Student: Which surface of the target, a BrnT family toxin from Oxalobacteraceae, does this nanobody cover?

Target: MQITFDPEKDKLNRRKHGVSLSRAMDFEWEHAVTWLDQRFEYGESRVCALGMIGVRLHFMAFVEKRGVLRIISLRKANVNEERRYAETT

Starting nanobody: QVQLQESGGGLVQAGGSLRLSCAASGQTFSLSRMGWFRQAPGKEREFVALIITFVGKAYYADSVQGRFTISRDNAETTVYLQMNSLKPEDTAVYYCAATTFGYARNESRVDYWGQGTQVTVSS

Here is the predicted structure of the unmutated complex.
Amino acid sequence: MQITFDPEKDKLNRRKHGVSLSRAMDFEWEHAVTWLDQRFEYGESRVCALGMIGVRLHFMAFVEKRGVLRIISLRKANVNEERRYAETT
Amino acid sequence: QVQLQESGGGLVQAGGSLRLSCAASGQTFSLSRMGWFRQAPGKEREFVALIITFVGKAYYADSVQGRFTISRDNAETTVYLQMNSLKPEDTAVYYCAATTFGYARNESRVDYWGQGTQVTVSS
Repeated sequence: MQITFDPEKDKLNRRKHGVSLSRAMDFEWEHAVTWLDQRFEYGESRVCALGMIGVRLHFMAFVEKRGVLRIISLRKANVNEERRYAETT
Repeated sequence: QVQLQESGGGLVQAGGSLRLSCAASGQTFSLSRMGWFRQAPGKEREFVALIITFVGKAYYADSVQGRFTISRDNAETTVYLQMNSLKPEDTAVYYCAATTFGYARNESRVDYWGQGTQVTVSS
């Protein structure tokens, strides 16, 4: 699995969320949950995921194409997302 | 709602190969994981393999690691289980499973089940 991202989006993500998009490489997929982002239908579908990076749950948005993930945003999960994730595990 | 239909089961000799298919239909956009469980007579249903649908990453039970391969088609509505080097202990009913959210290794977290397909491995 390959990870890519726009350097300018990485700068914005660090400013807004305090997390580099490069941390997507540490995302734990075995216990992750993914779903389609129905709010965006602009010719490509965005995928959302909740999963651990280290000891902290994170939310990630990305586009998947042929095994390559282009990371759009990455942040620590909020309380509601943590609760929802805990209920499924 | 989602319906799962398995196919490809049958009788095969030990050391042989078999490929199972699971076609998903309905509101499949919500499925985060698809996979396979199996149940031998008199035993509890056990995890075999899963694939995370949008990223294509696969995970296996220790007993099948290196022999079985789970994959999905380009439309991502059908998953396959390629079973190689089959052993008599692989004899079971194989169930396709799908999960909208959560951890698919635990059968209590599976949201949708197929009807099952019999695999019999003769010695």

Tutor: It covers the target's loop from W29 to A32, the strand from V33 to L36, nearby strand residues V47, F62 and L69, and the C-terminal helix around R84 and T88. Numbering is sequential along each chain, not an antibody scheme. All structures and binding outcomes here are computed, not measured.

Student: Each step changes the binder's baseline, the best design so far. What does R33M+Y103R do?

Tutor: Predicted affinity holds level, so the baseline stays. In CDR1, R33 hydrogen-bonds to the backbone of target W29, E30 and A32, which methionine's side chain cannot do. In CDR3, R103 keeps tyrosine's contact with target H31 and adds a hydrogen bond, perhaps offsetting that loss.

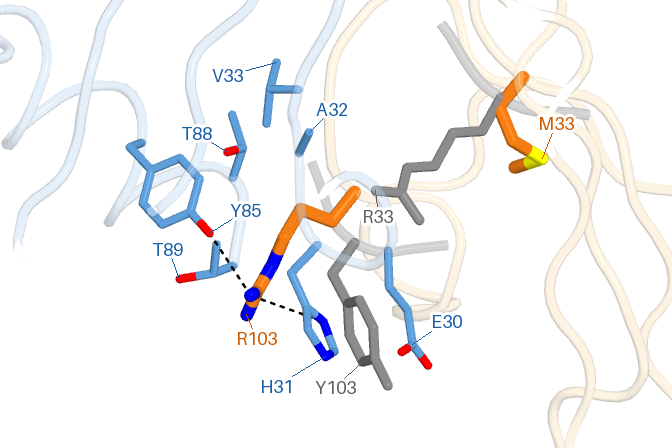
R33M+Y103R near target E30, H31 and A32, with old side chains gray, new ones orange and target residues blue. The close-ups each come from a single predicted structure, whose polar contacts are dashed; only those that persist from model to model count as bonds in the text.

Student: And N106R, in CDR3?

Tutor: It leaves predicted affinity about where it was and is not kept. Asparagine has no steady target contact, and the longer arginine only grazes target T89.

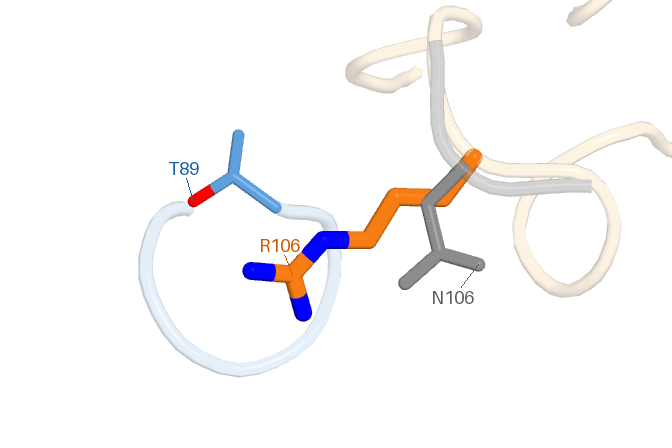
N106R beside target T89.

Student: What about F29P+F54Y?

Tutor: Predicted affinity hardly moves, so neither is adopted. Binder position 29, in CDR1, only brushes the target either way. In CDR2, F54 lies against target T34, W35, L36 and V47, and tyrosine keeps all but T34. Elsewhere, binder R72 gains a salt bridge to target E64, while binder R33 and V55 lose some contact.

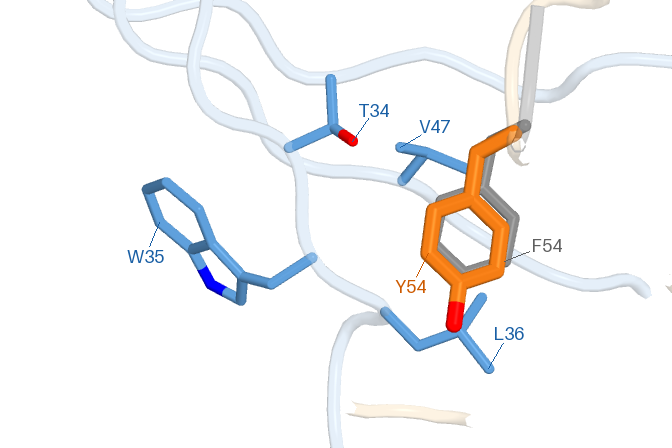
F54Y with target T34, W35, L36 and V47.

Student: How does F101Y+R105H fare?

Tutor: There is no real shift in predicted affinity, and the baseline stands. Of F101's target partners, V33, W35, R84 and T88, tyrosine retains only W35. H105 trades arginine's salt bridge to target E30 for a hydrogen bond and close contact. Their CDR3 neighbor Y103 gains a hydrogen bond to target H31 and contact with T89, which may compensate.

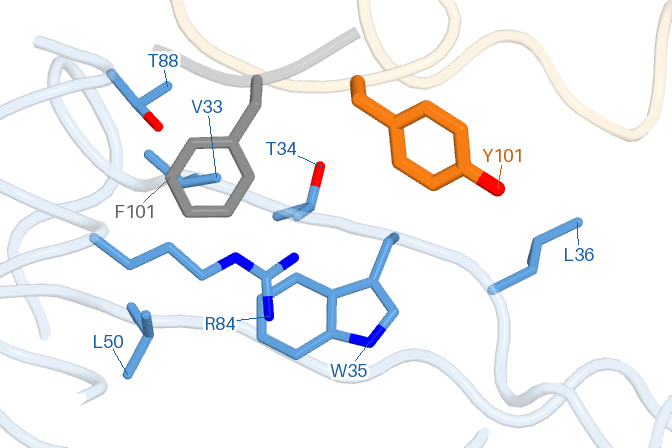
F101Y among target V33, W35, R84 and T88.

Student: What happens with S32Y+Y59W?

Tutor: Predicted affinity falls, and the pair is dropped. In the baseline, CDR1's S32 just reaches target T34, while CDR2's Y59 rests on target W29 and E30 and hydrogen-bonds to the E30 backbone. Both replacements are bulkier and might crowd the interface, but the variant cannot be placed reliably, so the cause is uncertain.

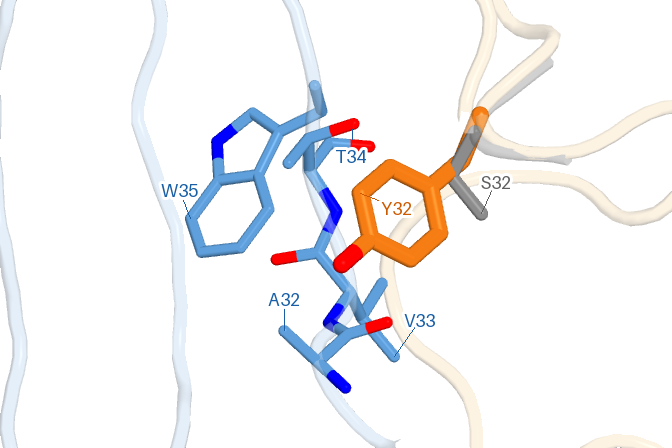
S32Y near target V33 and T34, with the variant laid onto the earlier design's pose.

Student: And R105N alone?

Tutor: Predicted affinity is essentially unchanged, so arginine stays. Its salt bridge to target E30 gives way to a faint touch. With histidine also tolerated earlier, that charge pair seems dispensable, perhaps because water competes for it.

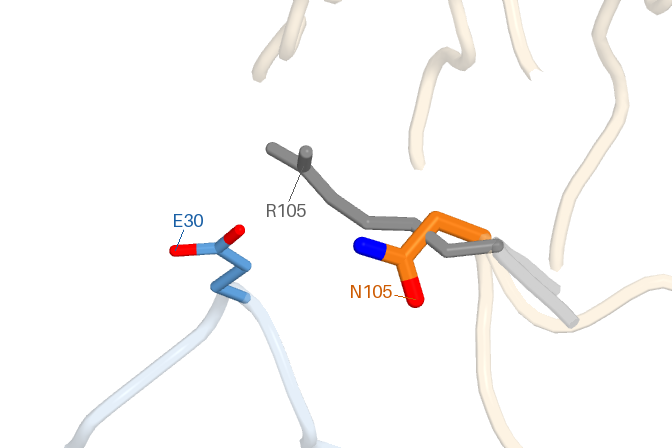
R105N beside target E30.

Student: What does F54P+Y59H give?

Tutor: A steep fall in predicted affinity, so it is discarded. Proline removes the aromatic ring lying against target L36 and V47 and constrains the CDR2 backbone. Histidine offers target W29 a smaller, more polar ring than tyrosine. Either could matter, but there is no trustworthy pose to show the new contacts.

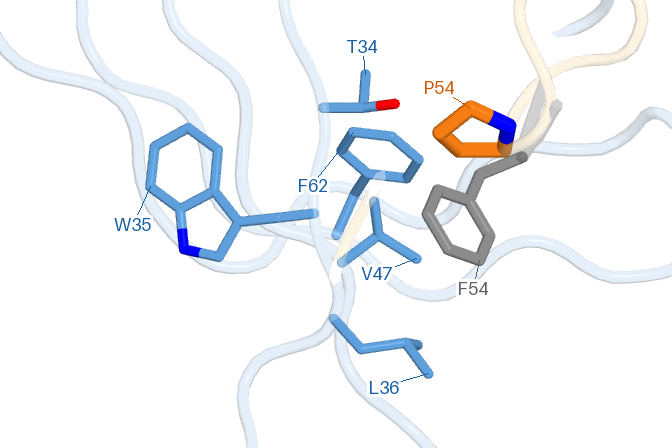
F54P near target W35, L36 and V47, with the variant laid onto the earlier design's pose.

Student: How about K57L+A104L?

Tutor: Predicted affinity rises, and this becomes the baseline. In CDR2, lysine touches target W29, whereas leucine touches both W29 and M1, plausibly a better match for those nonpolar side chains. Position 104, in CDR3, has no steady target contact before or after. Binder S32 also gains a hydrogen bond to the target's T34 backbone, and binder Y103 one to H31. The two changes share the credit.

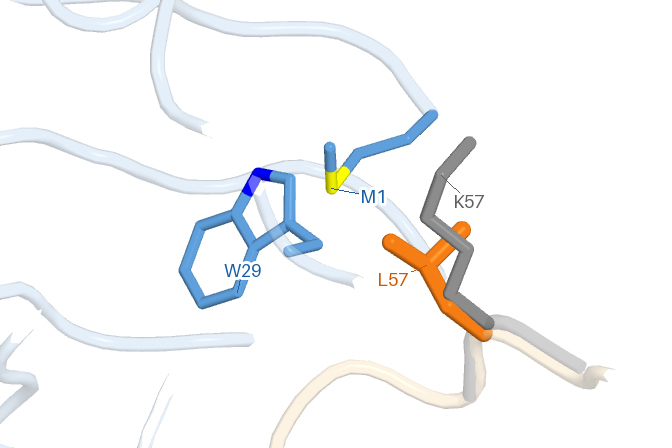
K57L with target M1 and W29.

Student: What comes of I52F+G102Q?

Tutor: Predicted affinity falls sharply, so the baseline holds. CDR2's I52 sits against target W29, and CDR3's G102 skims target V33 and T88. Larger side chains may not fit there, though the variant's placement is too uncertain to blame either.

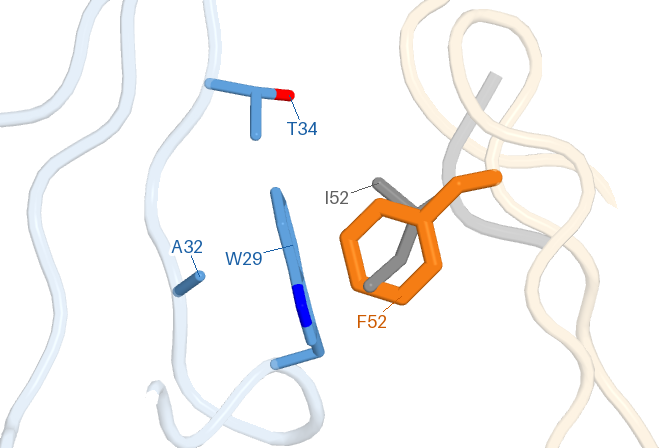
I52F near target W29, A32 and T34.

Student: And F101Y on its own?

Tutor: Here predicted affinity rises, and the change is carried forward. The ring keeps phenylalanine's contacts with target V33, W35, R84 and T88, and the new hydroxyl hydrogen-bonds to R84. That added bond probably explains the gain. The earlier, neutral attempt included R105H and lacked the two leucines, so context appears to matter.

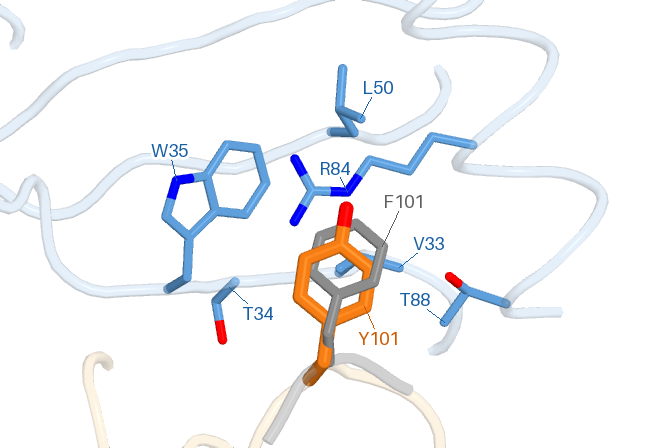
F101Y with target V33, W35, R84 and T88.

Student: What does Y59R do?

Tutor: Predicted affinity falls a long way, and tyrosine stays. Arginine forms a salt bridge with target E30 but loses the W29 contact and the bond to the E30 backbone. Binder R105 loses its own bridge to E30, and binder Y101 loses its W35 contact and R84 bond. New contacts from binder F29 and R72 do not make up for this. An aromatic ring against W29 seems worth more than a charge pair.

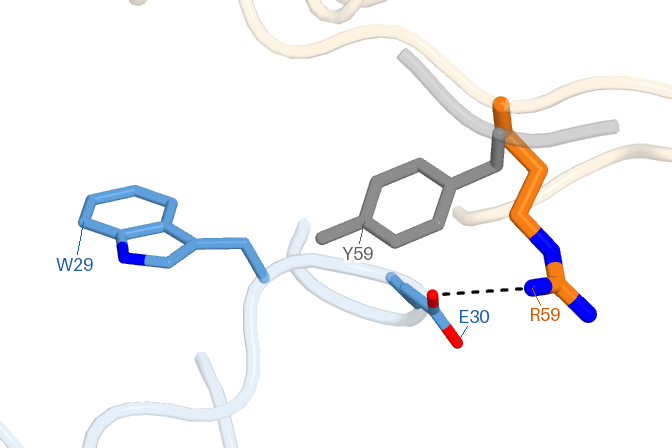
Y59R beside target W29 and E30.

Student: And Y59I+Y103N?

Tutor: The pair lowers predicted affinity and is set aside. Isoleucine still touches target E30, but gives up W29 and the backbone bond. N103 scarcely reaches target H31, where tyrosine lay against it. Both lose a broad ring, and either loss could be responsible.

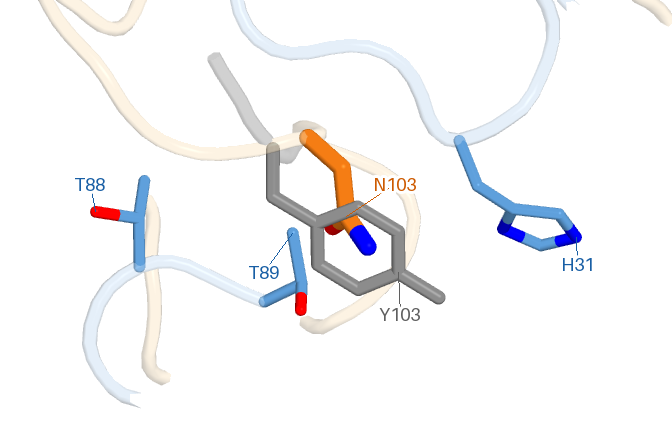
Y103N near target H31, T88 and T89.

Student: How does N106R+R109N turn out?

Tutor: Predicted affinity rises, making a new baseline. Where N106 had no steady contact, arginine hydrogen-bonds to the backbone of target T88 and T89. Also in CDR3, N109 keeps R109's bond to the T88 backbone but loses the E87 bond and the close fit against T88. Binder G102 gains a backbone-to-backbone bond with target T34. N106R alone was neutral on the starting design, so shortening residue 109 may make room for it, although the intervening changes could also contribute.

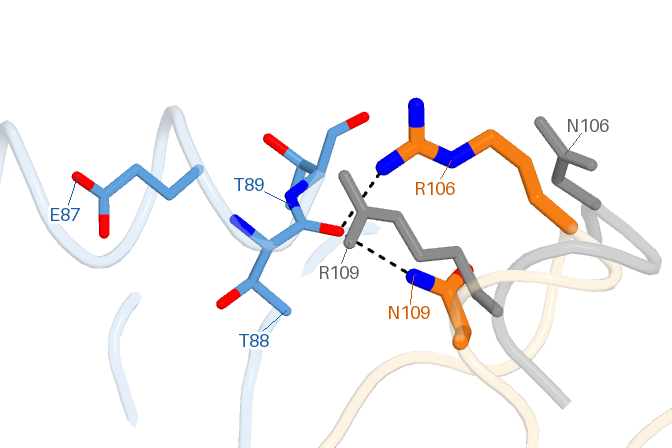
N106R+R109N beside target E87, T88 and T89.

Student: What about T99L?

Tutor: It brings a large fall in predicted affinity and is not kept. Neither side chain has steady target contact, yet binder S32 loses its bond to the target's T34 backbone, and binder R106 and N109 lose theirs to T88. T99 may support the shape of CDR3 in a way that bulkier, nonpolar leucine cannot.

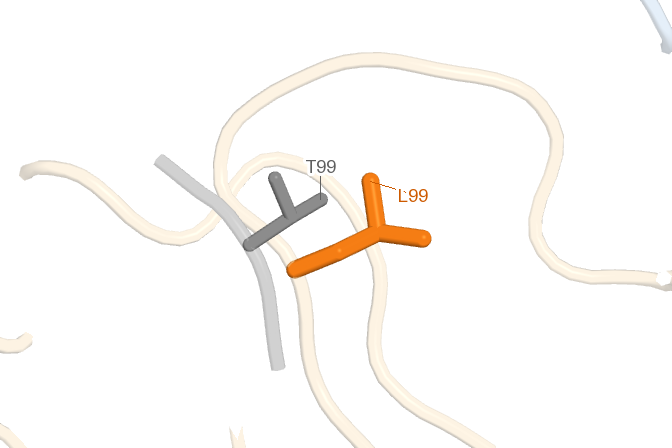
T99L, with no target residue close enough to be drawn.

Student: And F54Y by itself?

Tutor: Predicted affinity falls, so phenylalanine remains. Tyrosine keeps target V47 but loses T34, W35 and L36. Its hydroxyl may be awkward in this largely nonpolar patch. It kept more contact in the neutral step with F29P, so the penalty seems to depend on the surrounding design.

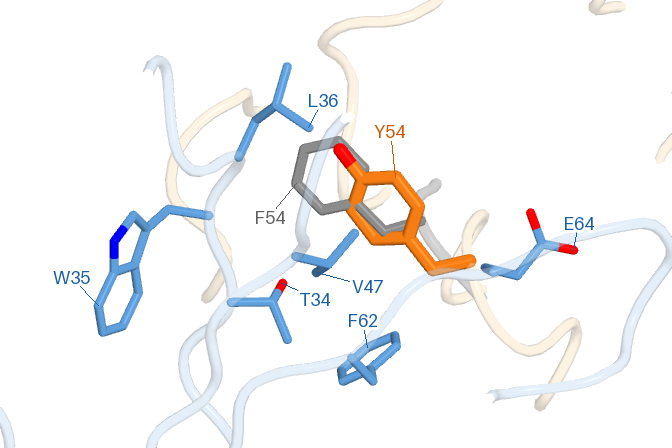
F54Y with target T34, W35, L36 and V47.

Student: What does R33Q give?

Tutor: Predicted affinity rises, and glutamine joins the baseline. It gives up arginine's bonds to the backbone of target W29 and E30, keeps the one to A32, and adds one to T34. Binder S32 also gains a bond to T34, R105 contact with target H31, and R106 a bond to the target's E87 backbone. Meanwhile binder F54 loses target W35, Y59 its E30 backbone bond, and Y101 its T88 contact. A shorter side chain that still hydrogen-bonds, as methionine did not, may seat CDR1 better on the strand.

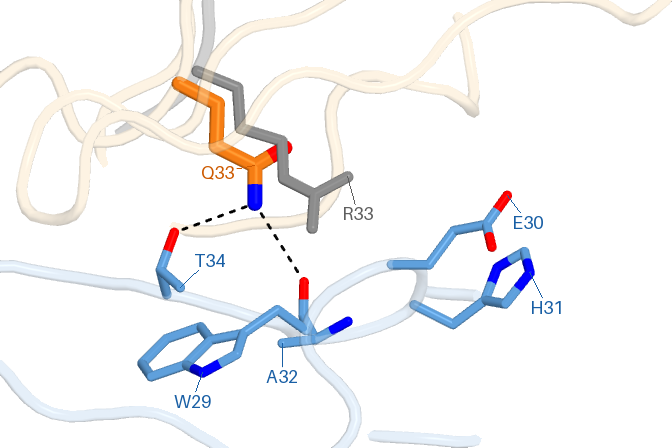
R33Q with target W29, E30, A32 and T34.

Student: Which design is best overall?

Tutor: The one carrying R33Q+K57L+F101Y+A104L+N106R+R109N. Its predicted affinity is far above the start's, and its interface is modelled with confidence.

Final nanobody: QVQLQESGGGLVQAGGSLRLSCAASGQTFSLSQMGWFRQAPGKEREFVALIITFVGLAYYADSVQGRFTISRDNAETTVYLQMNSLKPEDTAVYYCAATTYGYLRRESNVDYWGQGTQVTVSS

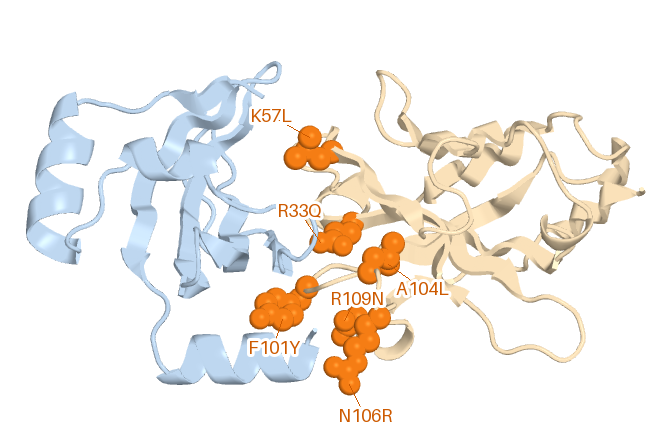
The final complex, with the target pale blue, the binder pale orange and side chains that differ from the start as orange spheres.

Student: So what does this target want from a binder?

Tutor: The predictions favor nonpolar cover for target W29 and its surroundings, supplied by binder I52, V55, L57 and Y59, with phenylalanine at 54 against target L36 and V47. Along the target's A32 to T34 stretch, they favor compact hydrogen-bonding residues: binder S32, Q33 and the backbone of G102. In CDR3, they favor tyrosine at 101 against target V33, W35 and R84, a side chain at 103 long enough to meet target H31, and R106 with N109 bonding to the backbone at the target's C-terminal end. Binder position 105 is more forgiving.

They argue against trading Y59's ring for a salt bridge, putting leucine at 99, or adding a hydroxyl at 54 in the later design. Extra bulk at binder positions 32, 52 and 102, and proline at 54, also look risky, though those appear only in paired changes.